# Refining a helical minibinder against an Algoriphagus toxin

The target was a toxin from the bacterium Algoriphagus, possibly a single domain of a larger protein. The structures and binding changes described here all came from computation, and none was checked by experiment.

Target sequence: MASYRLSVKAEEDLTEIYTYGILQFGYSQAGRYTAGLEETLLNLAQFLYLGKESNFLYRGLREFIYKSHLIFYLIEEEGILIVRILHQSRDYKNFI

Starting binder, 67 residues: ESLRERLSKRIDKALEEFKDEDPELASSLARFFRKLMKSSNNEEDLREIYRQFYEAIKEELRRSKKQ

The predicted pose of the binder on its target:
């Protein structure tokens, strides 16, 4: 069954997104944003090639944009590994 | 006709060729696309959602036709 797993760094990224969202927009909006983000991760695990190739950053890496964030992932035998979830404004070469 | 409607029609057309090969995938992609479109409030986000899905659907069609 196709699924996703989060790297340690991606788990930290998700936590930072949620906590920043709470501080800026409150619990309700932060919750909706992260719920939509997590649903997007699940759908990427079912549609492995939905994200575009980003081989210039790392061989086999794919990226998908959810609102203000870039989701970086690798395809695995039975799903995907979420590598990072970074704000679009970042120079993500330093964080991959 | 709204931007949301125009972009949705384009995605539906792109999925039409794919429906015969994998109607369940086509249905799931359409549902996911529409949910993201409904959750977005600005044109920049709508166009980005469209671009990502359109490019992915084209790639899937290319792969399936080469099998």
């Amino acid at each position: 069954m196709a699924s996703y797993r989060l790297s340690v760094k991606a788990e930290e990224d998700l936590t930072e997104i949620y906590t920043y969202g709470i501080l800026q927009f409150g619990y309700s909006q932060a919750g909706r944003y992260t719920a939509g983000l997590e649903e997007t991760l699940l759908n990427l695990a079912q549609f492995l090639y939905l994200g575009k190739e980003s081989n210039f950053l790392y061989r086999g890496l794919r990226e998908f944009i959810y609102k203000s964030h870039l989701i970086f992932y690798l395809i695995e035998e039975e799903g995907i590994l979420i590598v990072r979830i970074l704000h679009q404004s970042r120079d993500y070469k330093n964080f991959i | 006709e709204s931007l949301r409607e125009r972009l949705s029609k384009r995605i539906d057309k792109a999925l039409e060729e794919f429906k015969d090969e994998d109607p369940e995938l086509a249905s799931s992609l359409a549902r996911f696309f529409r949910k993201l479109m409904k959750s977005s409030n600005n044109e920049e986000d709508l166009r980005e959602i469209y671009r990502q899905f359109y490019e992915a659907i084209k790639e899937e069609l290319r792969r399936s036709k080469k099998q």

The site on the target comprised a helical stretch (E39, T40, N43, Q46), strand residues (R62, F64, I65, Y66) and loop residues (F47, L48, Y49, L50, E53, K67). The binder met it with helices 2 and 3. Each variant was made from the incumbent, the best design up to that point, and compared with it. All substitutions were in the binder.

## Helix contacts with target I65, L50 and F47

The modeled complex suggested that E48->I tightened binding greatly relative to the starting design. Both side chains, on helix 3, lay against target I65, but isoleucine offered this hydrocarbon neighbor a matching surface without a charge that needed water. That probably outweighed the loss of a hydrogen bond from binder S39 to target K67. This variant became the incumbent.

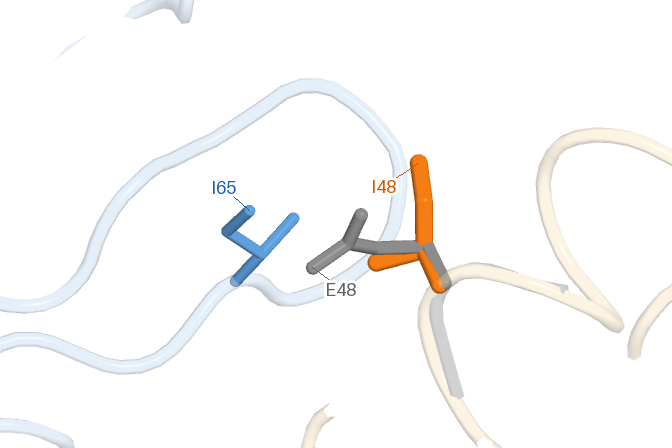
E48->I beside target I65, with the old side chain gray, the new one orange and target residues blue, as in all the close-ups. Dashes in these pictures mark polar contacts in a single prediction; the discussion ignores those that don't recur across predictions.

If A56->V were made, binding would probably be severely compromised. Alanine and valine both touched target L50 from helix 3, so the contacts alone did not explain the loss. The branched valine may have been too bulky for the space. A56 was kept.

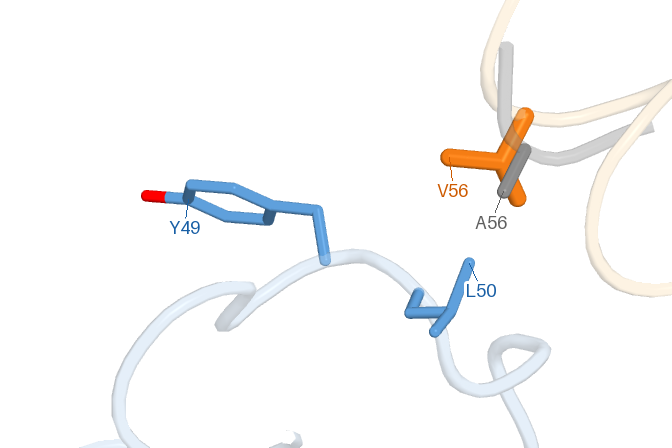
A56->V with target Y49 and L50.

The affinity of the S28->D variant was estimated to be close to the incumbent's. Aspartate rested against target F47 as serine had, and the hydrogen bond from binder S39 to target K67 returned. This helix 2 position seemed exposed enough to tolerate a charge, but the substitution was not adopted.

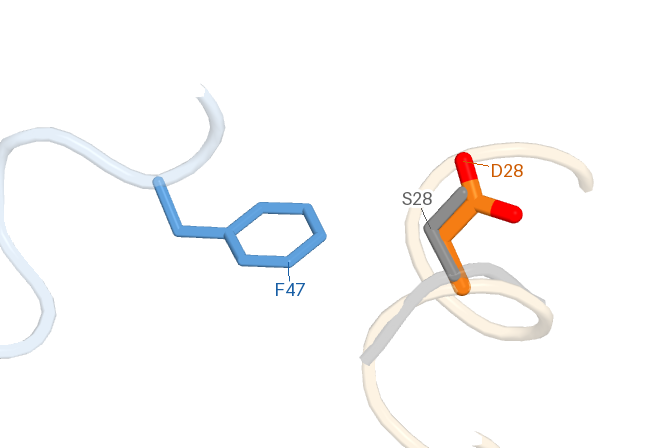
S28->D beside target F47.

For I48->T/E60->D, the predicted verdict was an equivalent binder. Threonine maintained the contact with target I65, position 60 gave up a marginal touch on target Y49, and binder S39 again bonded to target K67. The result hinted that an uncharged, branched side chain at 48 could suffice. The incumbent stayed.

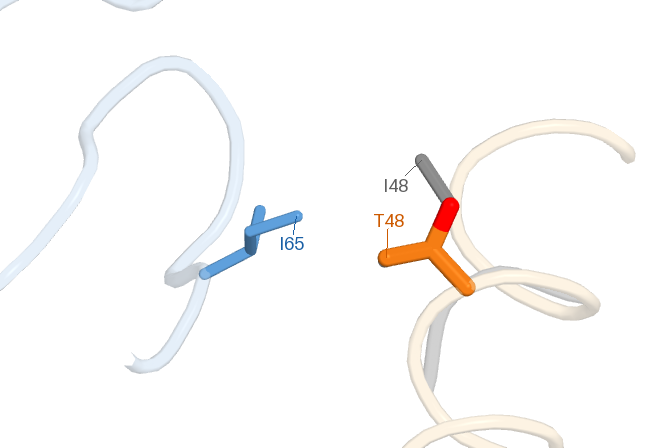
I48->T beside target I65.

L29->F/S40->V/R63->A was predicted to weaken binding sharply. The variant could not be placed reliably on the target, so its contacts were unknown. Previously, binder L29 had leaned on target F47, loop residue S40 had grazed target K67, and R63 had sat near the like-charged target R62. Crowding by the larger ring at 29 was one possible cause, and all three substitutions were discarded.

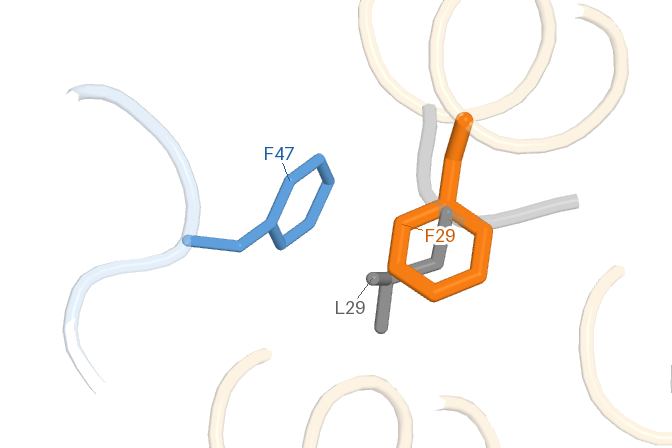
L29->F with target F47.

## The surface around target F64

In the prediction, F53->M amounted to a large setback. The phenylalanine on helix 3 had reached both target L50 and F64, whereas methionine reached only L50. Binder L36 also lost touch with target F64. A flexible chain apparently could not stand in for the broad, rigid ring in this arrangement, and F53 was retained.

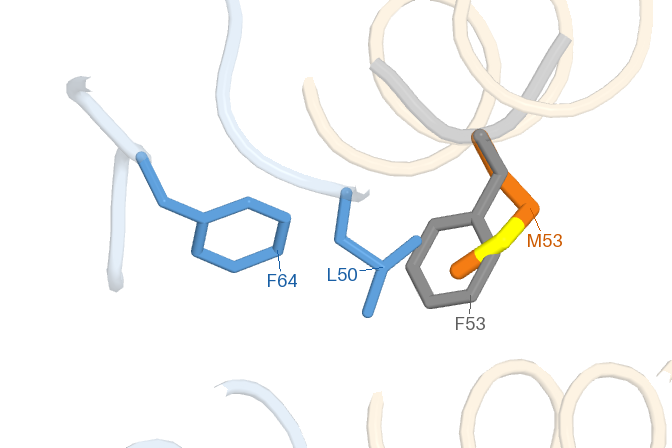
F53->M with target L50 and F64.

Modeling suggested that Q52->F loosened binding drastically, and no dependable complex emerged. Binder Q52, on helix 3, had lain against target F64 and I65 while hydrogen bonding to the I65 backbone. A phenyl ring cannot make that bond, and may also have obstructed the approach to the strand. The glutamine stayed.

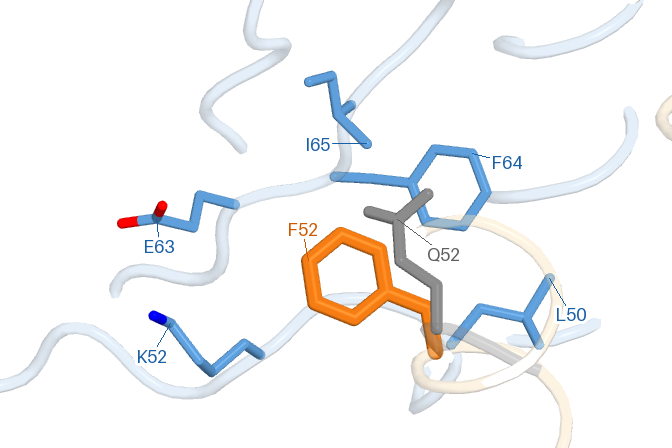
Q52->F among target L50, K52, E63, F64 and I65.

With Q52->I/F53->W, binding would probably be badly compromised, and the binder's position was again uncertain. Isoleucine removed the amide that had bonded to the target backbone, while tryptophan enlarged the ring facing target L50 and F64. Either could have been responsible, and neither was kept.

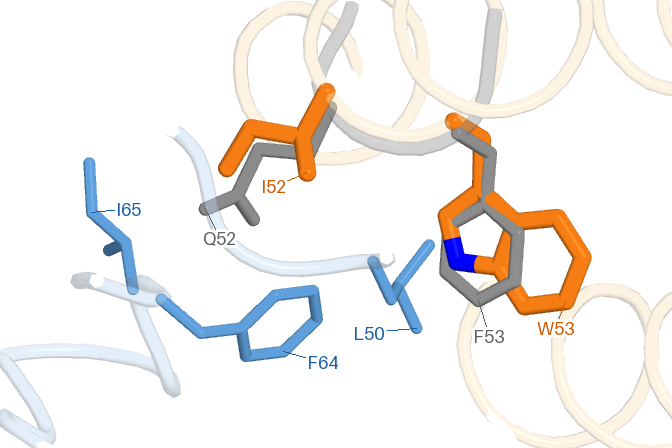
Q52->I/F53->W laid onto the incumbent's pose, with target L50, F64 and I65.

## Helix 2 and the neighboring strand contacts

The estimated affinity of L25->E/L29->Q fell far below the incumbent's. Both new side chains still touched target F47, and the hydrogen bond from binder S39 to target K67 reappeared. However, polar groups had replaced two leucines covering an aromatic ring, probably sacrificing hydrophobic burial. The leucines remained.

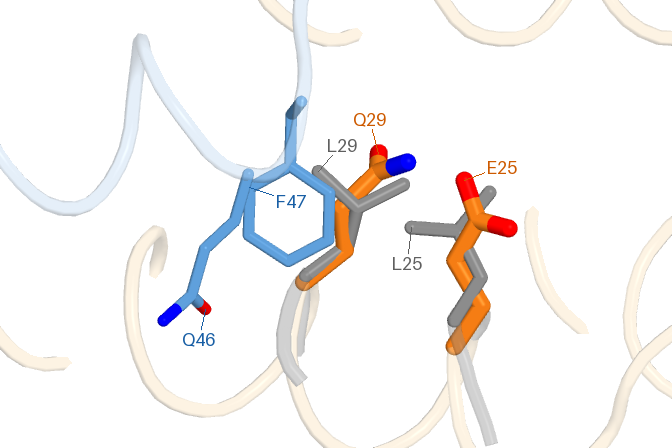
L25->E/L29->Q with target Q46 and F47.

The computed verdict on L29->I/F32->L/Q52->N was a greatly impaired binder, without a well-defined binding mode. Binder F32 had spanned target T40, N43, F47, L50 and F64, a surface that leucine would struggle to cover. Asparagine kept an amide at 52 but shortened its reach, and isoleucine reshaped the side chain facing target F47. The effects could not be separated, and the set was rejected.

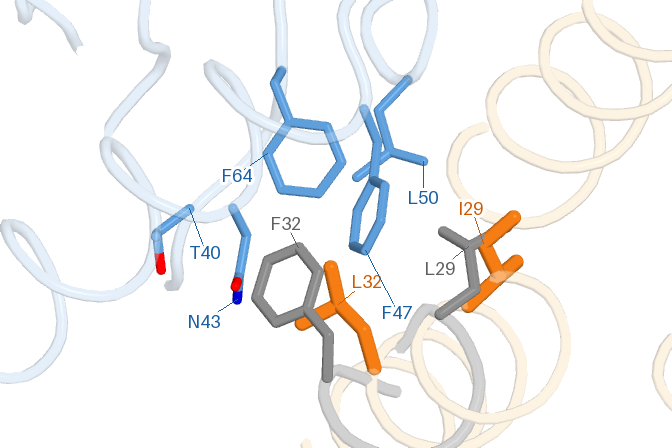
F32->L/L29->I with target T40, N43, F47, L50 and F64.

S39->L was expected to weaken binding. The backbone hydrogen bond from this helix 2 position to target K67 survived, so the contacts gave no clear explanation. Leucine may have suited the charged neighborhood poorly, and it lacked the hydroxyl available for a further bond. S39 was kept.

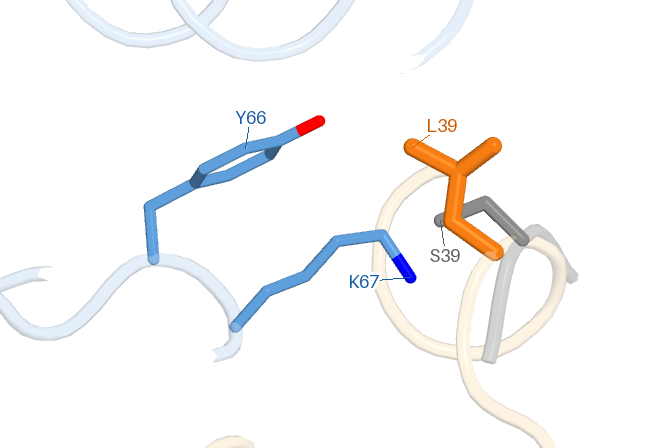
S39->L beside target Y66 and K67.

S40->D/Q52->E/A56->G was, by prediction, a major setback that left no trustworthy pose. It put a charge in the loop near target K67 and removed the methyl group facing target L50. Glutamate at 52 resembled glutamine in shape but could not donate a hydrogen bond, a plausible though unisolated cause. The incumbent was unchanged.

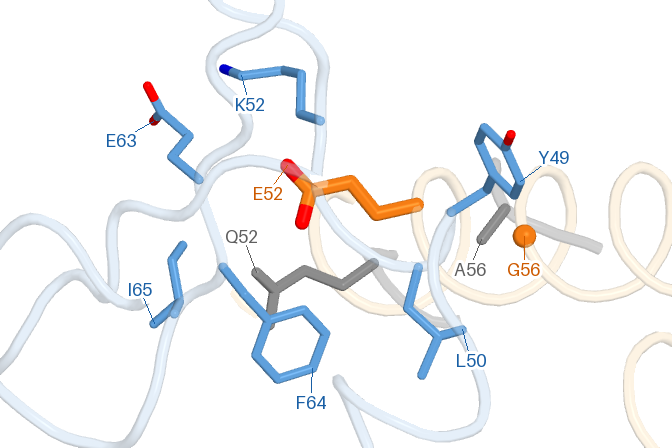
Q52->E/A56->G with target Y49, L50, K52, E63, F64 and I65.

The model indicated that F32->A/S40->A loosened binding. The broad footprint of binder F32 shrank to a faint touch on target N43, position 40 let go of target K67, and binder L36 left target F64. A new hydrogen bond from binder S28 to target Q46 apparently did not compensate. The missing ring was the likelier cause, and the pair was dropped.

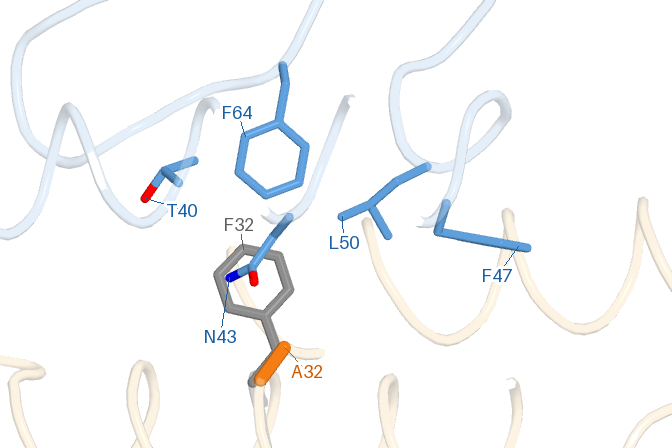
F32->A with target T40, N43, F47, L50 and F64.

Had L25->W/Q52->L/F53->I been adopted, binding would probably have suffered greatly. No convincing complex was obtained. The variant added bulk where the binder had met target F47, removed the amide that bonded to target I65, and took away the ring against target L50 and F64. More hydrophobic surface at 25 and 52 did not seem sufficient, and the incumbent stood.

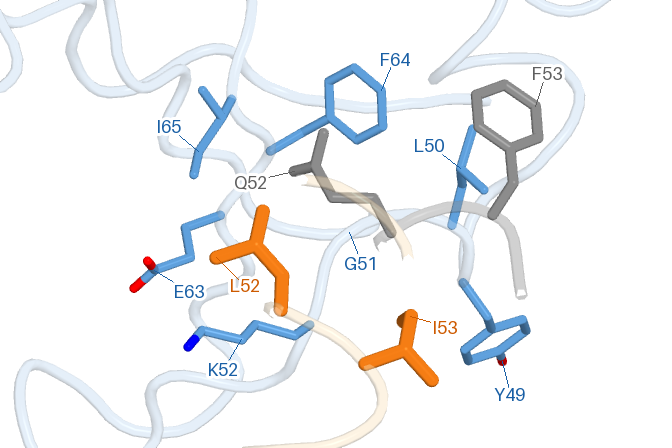
Q52->L/F53->I laid onto the incumbent's pose, with target Y49, L50, G51, K52, E63, F64 and I65.

Affinity for Q52->I/E60->N/R63->E was estimated to be much lower than the incumbent's, with no settled placement on the target. Position 60 had only brushed target Y49, and reversing the charge at 63 might in principle have suited target R62. Any such benefit may have been swamped by losing the Q52 hydrogen bond. This variant was also set aside.

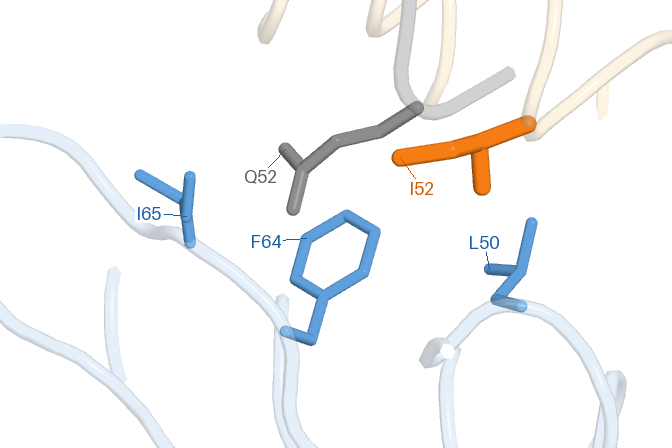
Q52->I with target L50, F64 and I65.

## The target L50 patch and its margins

For L29->M/A56->G, the modeled verdict was an improved binder. Methionine reached target L50 as well as F47, while glycine withdrew almost entirely from L50. The interface rearranged around them: binder F33 engaged target L50 and F64, and binder E60 met target F47. Meanwhile, binder F32 released target F47 and L50, and binder L36 released target F64.

Glycine may have made room for this packing, consistent with the poor showing of valine at 56, although neither substitution was tested alone. The pair was carried forward in the new incumbent.

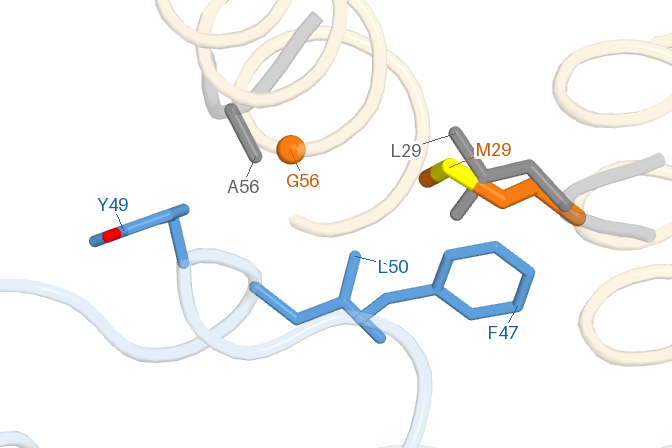
L29->M/A56->G with target F47, Y49 and L50.

The predicted effect of L46->K was to weaken binding. Neither residue at this helix 3 position made a lasting contact with the target. Yet binder M29 lost target L50, binder F33 lost target L50 and F64, and binder F32 and L36 resumed their earlier contacts. Lysine may have disturbed the binder's own helix packing, so L46 was retained.

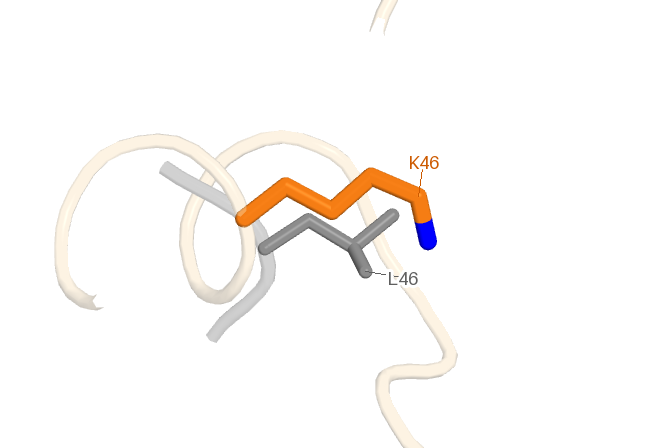
L46->K, with no target residue near enough to be drawn.

The computed outcome of S39->L/S40->A/I48->D was a large setback. Position 39 kept only its backbone hydrogen bond to target K67, position 40 still just skimmed that lysine, and aspartate scarcely reached target I65. Binder F33 disengaged from target L50 and F64 as binder F32, L36 and F53 moved in, and a salt bridge from binder R63 to target E53 disappeared. Leucine at 39 had been unfavorable alone, and an acid at 48 probably added to the cost. None of the three was kept.

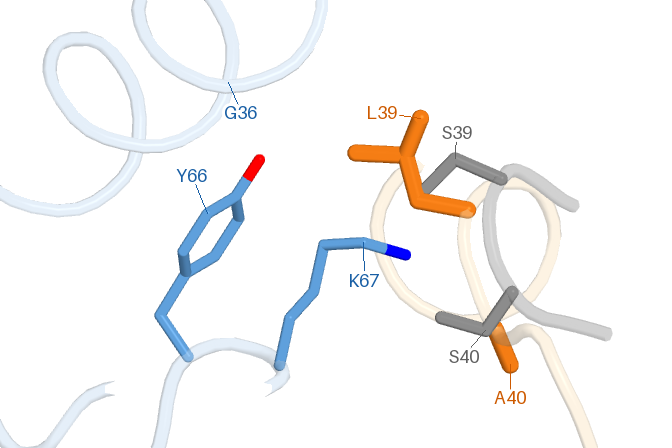
S39->L/S40->A with target G36, Y66 and K67.

The modeled complex suggested that E21->L/L25->V/D45->E tightened binding. Loop position 21 remained off the interface, and valine preserved the hydrophobic contact with target F47. On helix 3, the longer glutamate settled against target K67, which aspartate had scarcely touched, while binder E60 lost contact with target Y49. An acid reaching the lysine was a plausible source of the gain, but it was not isolated. All three were adopted.

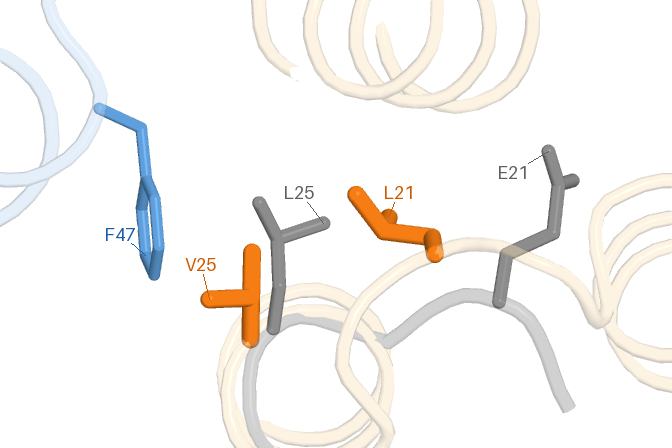
L25->V/E21->L with target F47.

## What the target favored

That variant was the best overall, with a confidently modeled interface and predicted binding far stronger than the starting design's. It carried E21->L/L25->V/L29->M/D45->E/E48->I/A56->G.

Final binder: ESLRERLSKRIDKALEEFKDLDPEVASSMARFFRKLMKSSNNEEELRIIYRQFYEGIKEELRRSKKQ

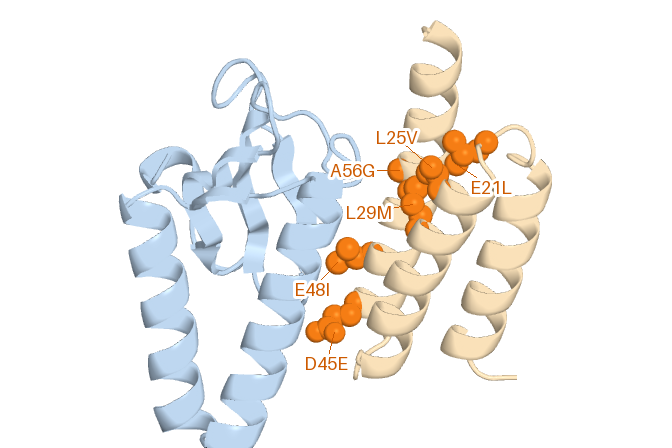
The whole final complex, with the target pale blue, the binder pale orange and side chains that differ from the start as orange spheres.

The predictions favored hydrophobic cover for target F47, L50 and F64, supplied by binder V25, M29 and F33, with F32 against target T40 and N43 and L36 against target Y66. Position 48 did best with an uncharged, branched side chain beside target I65, and position 56 with a very small residue.

The favored polar contacts were specific. Binder Q52 hydrogen bonded to the backbone of target I65, and every variant replacing it lost a reliable pose. Binder S39 and E45 met target K67, while binder K35 formed a salt bridge with target E39.

The models argued against acids at 48, polar residues at 25 and 29 together, leucine at 39, valine at 56 and removal of the ring at 32. They also favored keeping F53 and L46, which made no steady target contact in the final complex but may have supported the residues that did.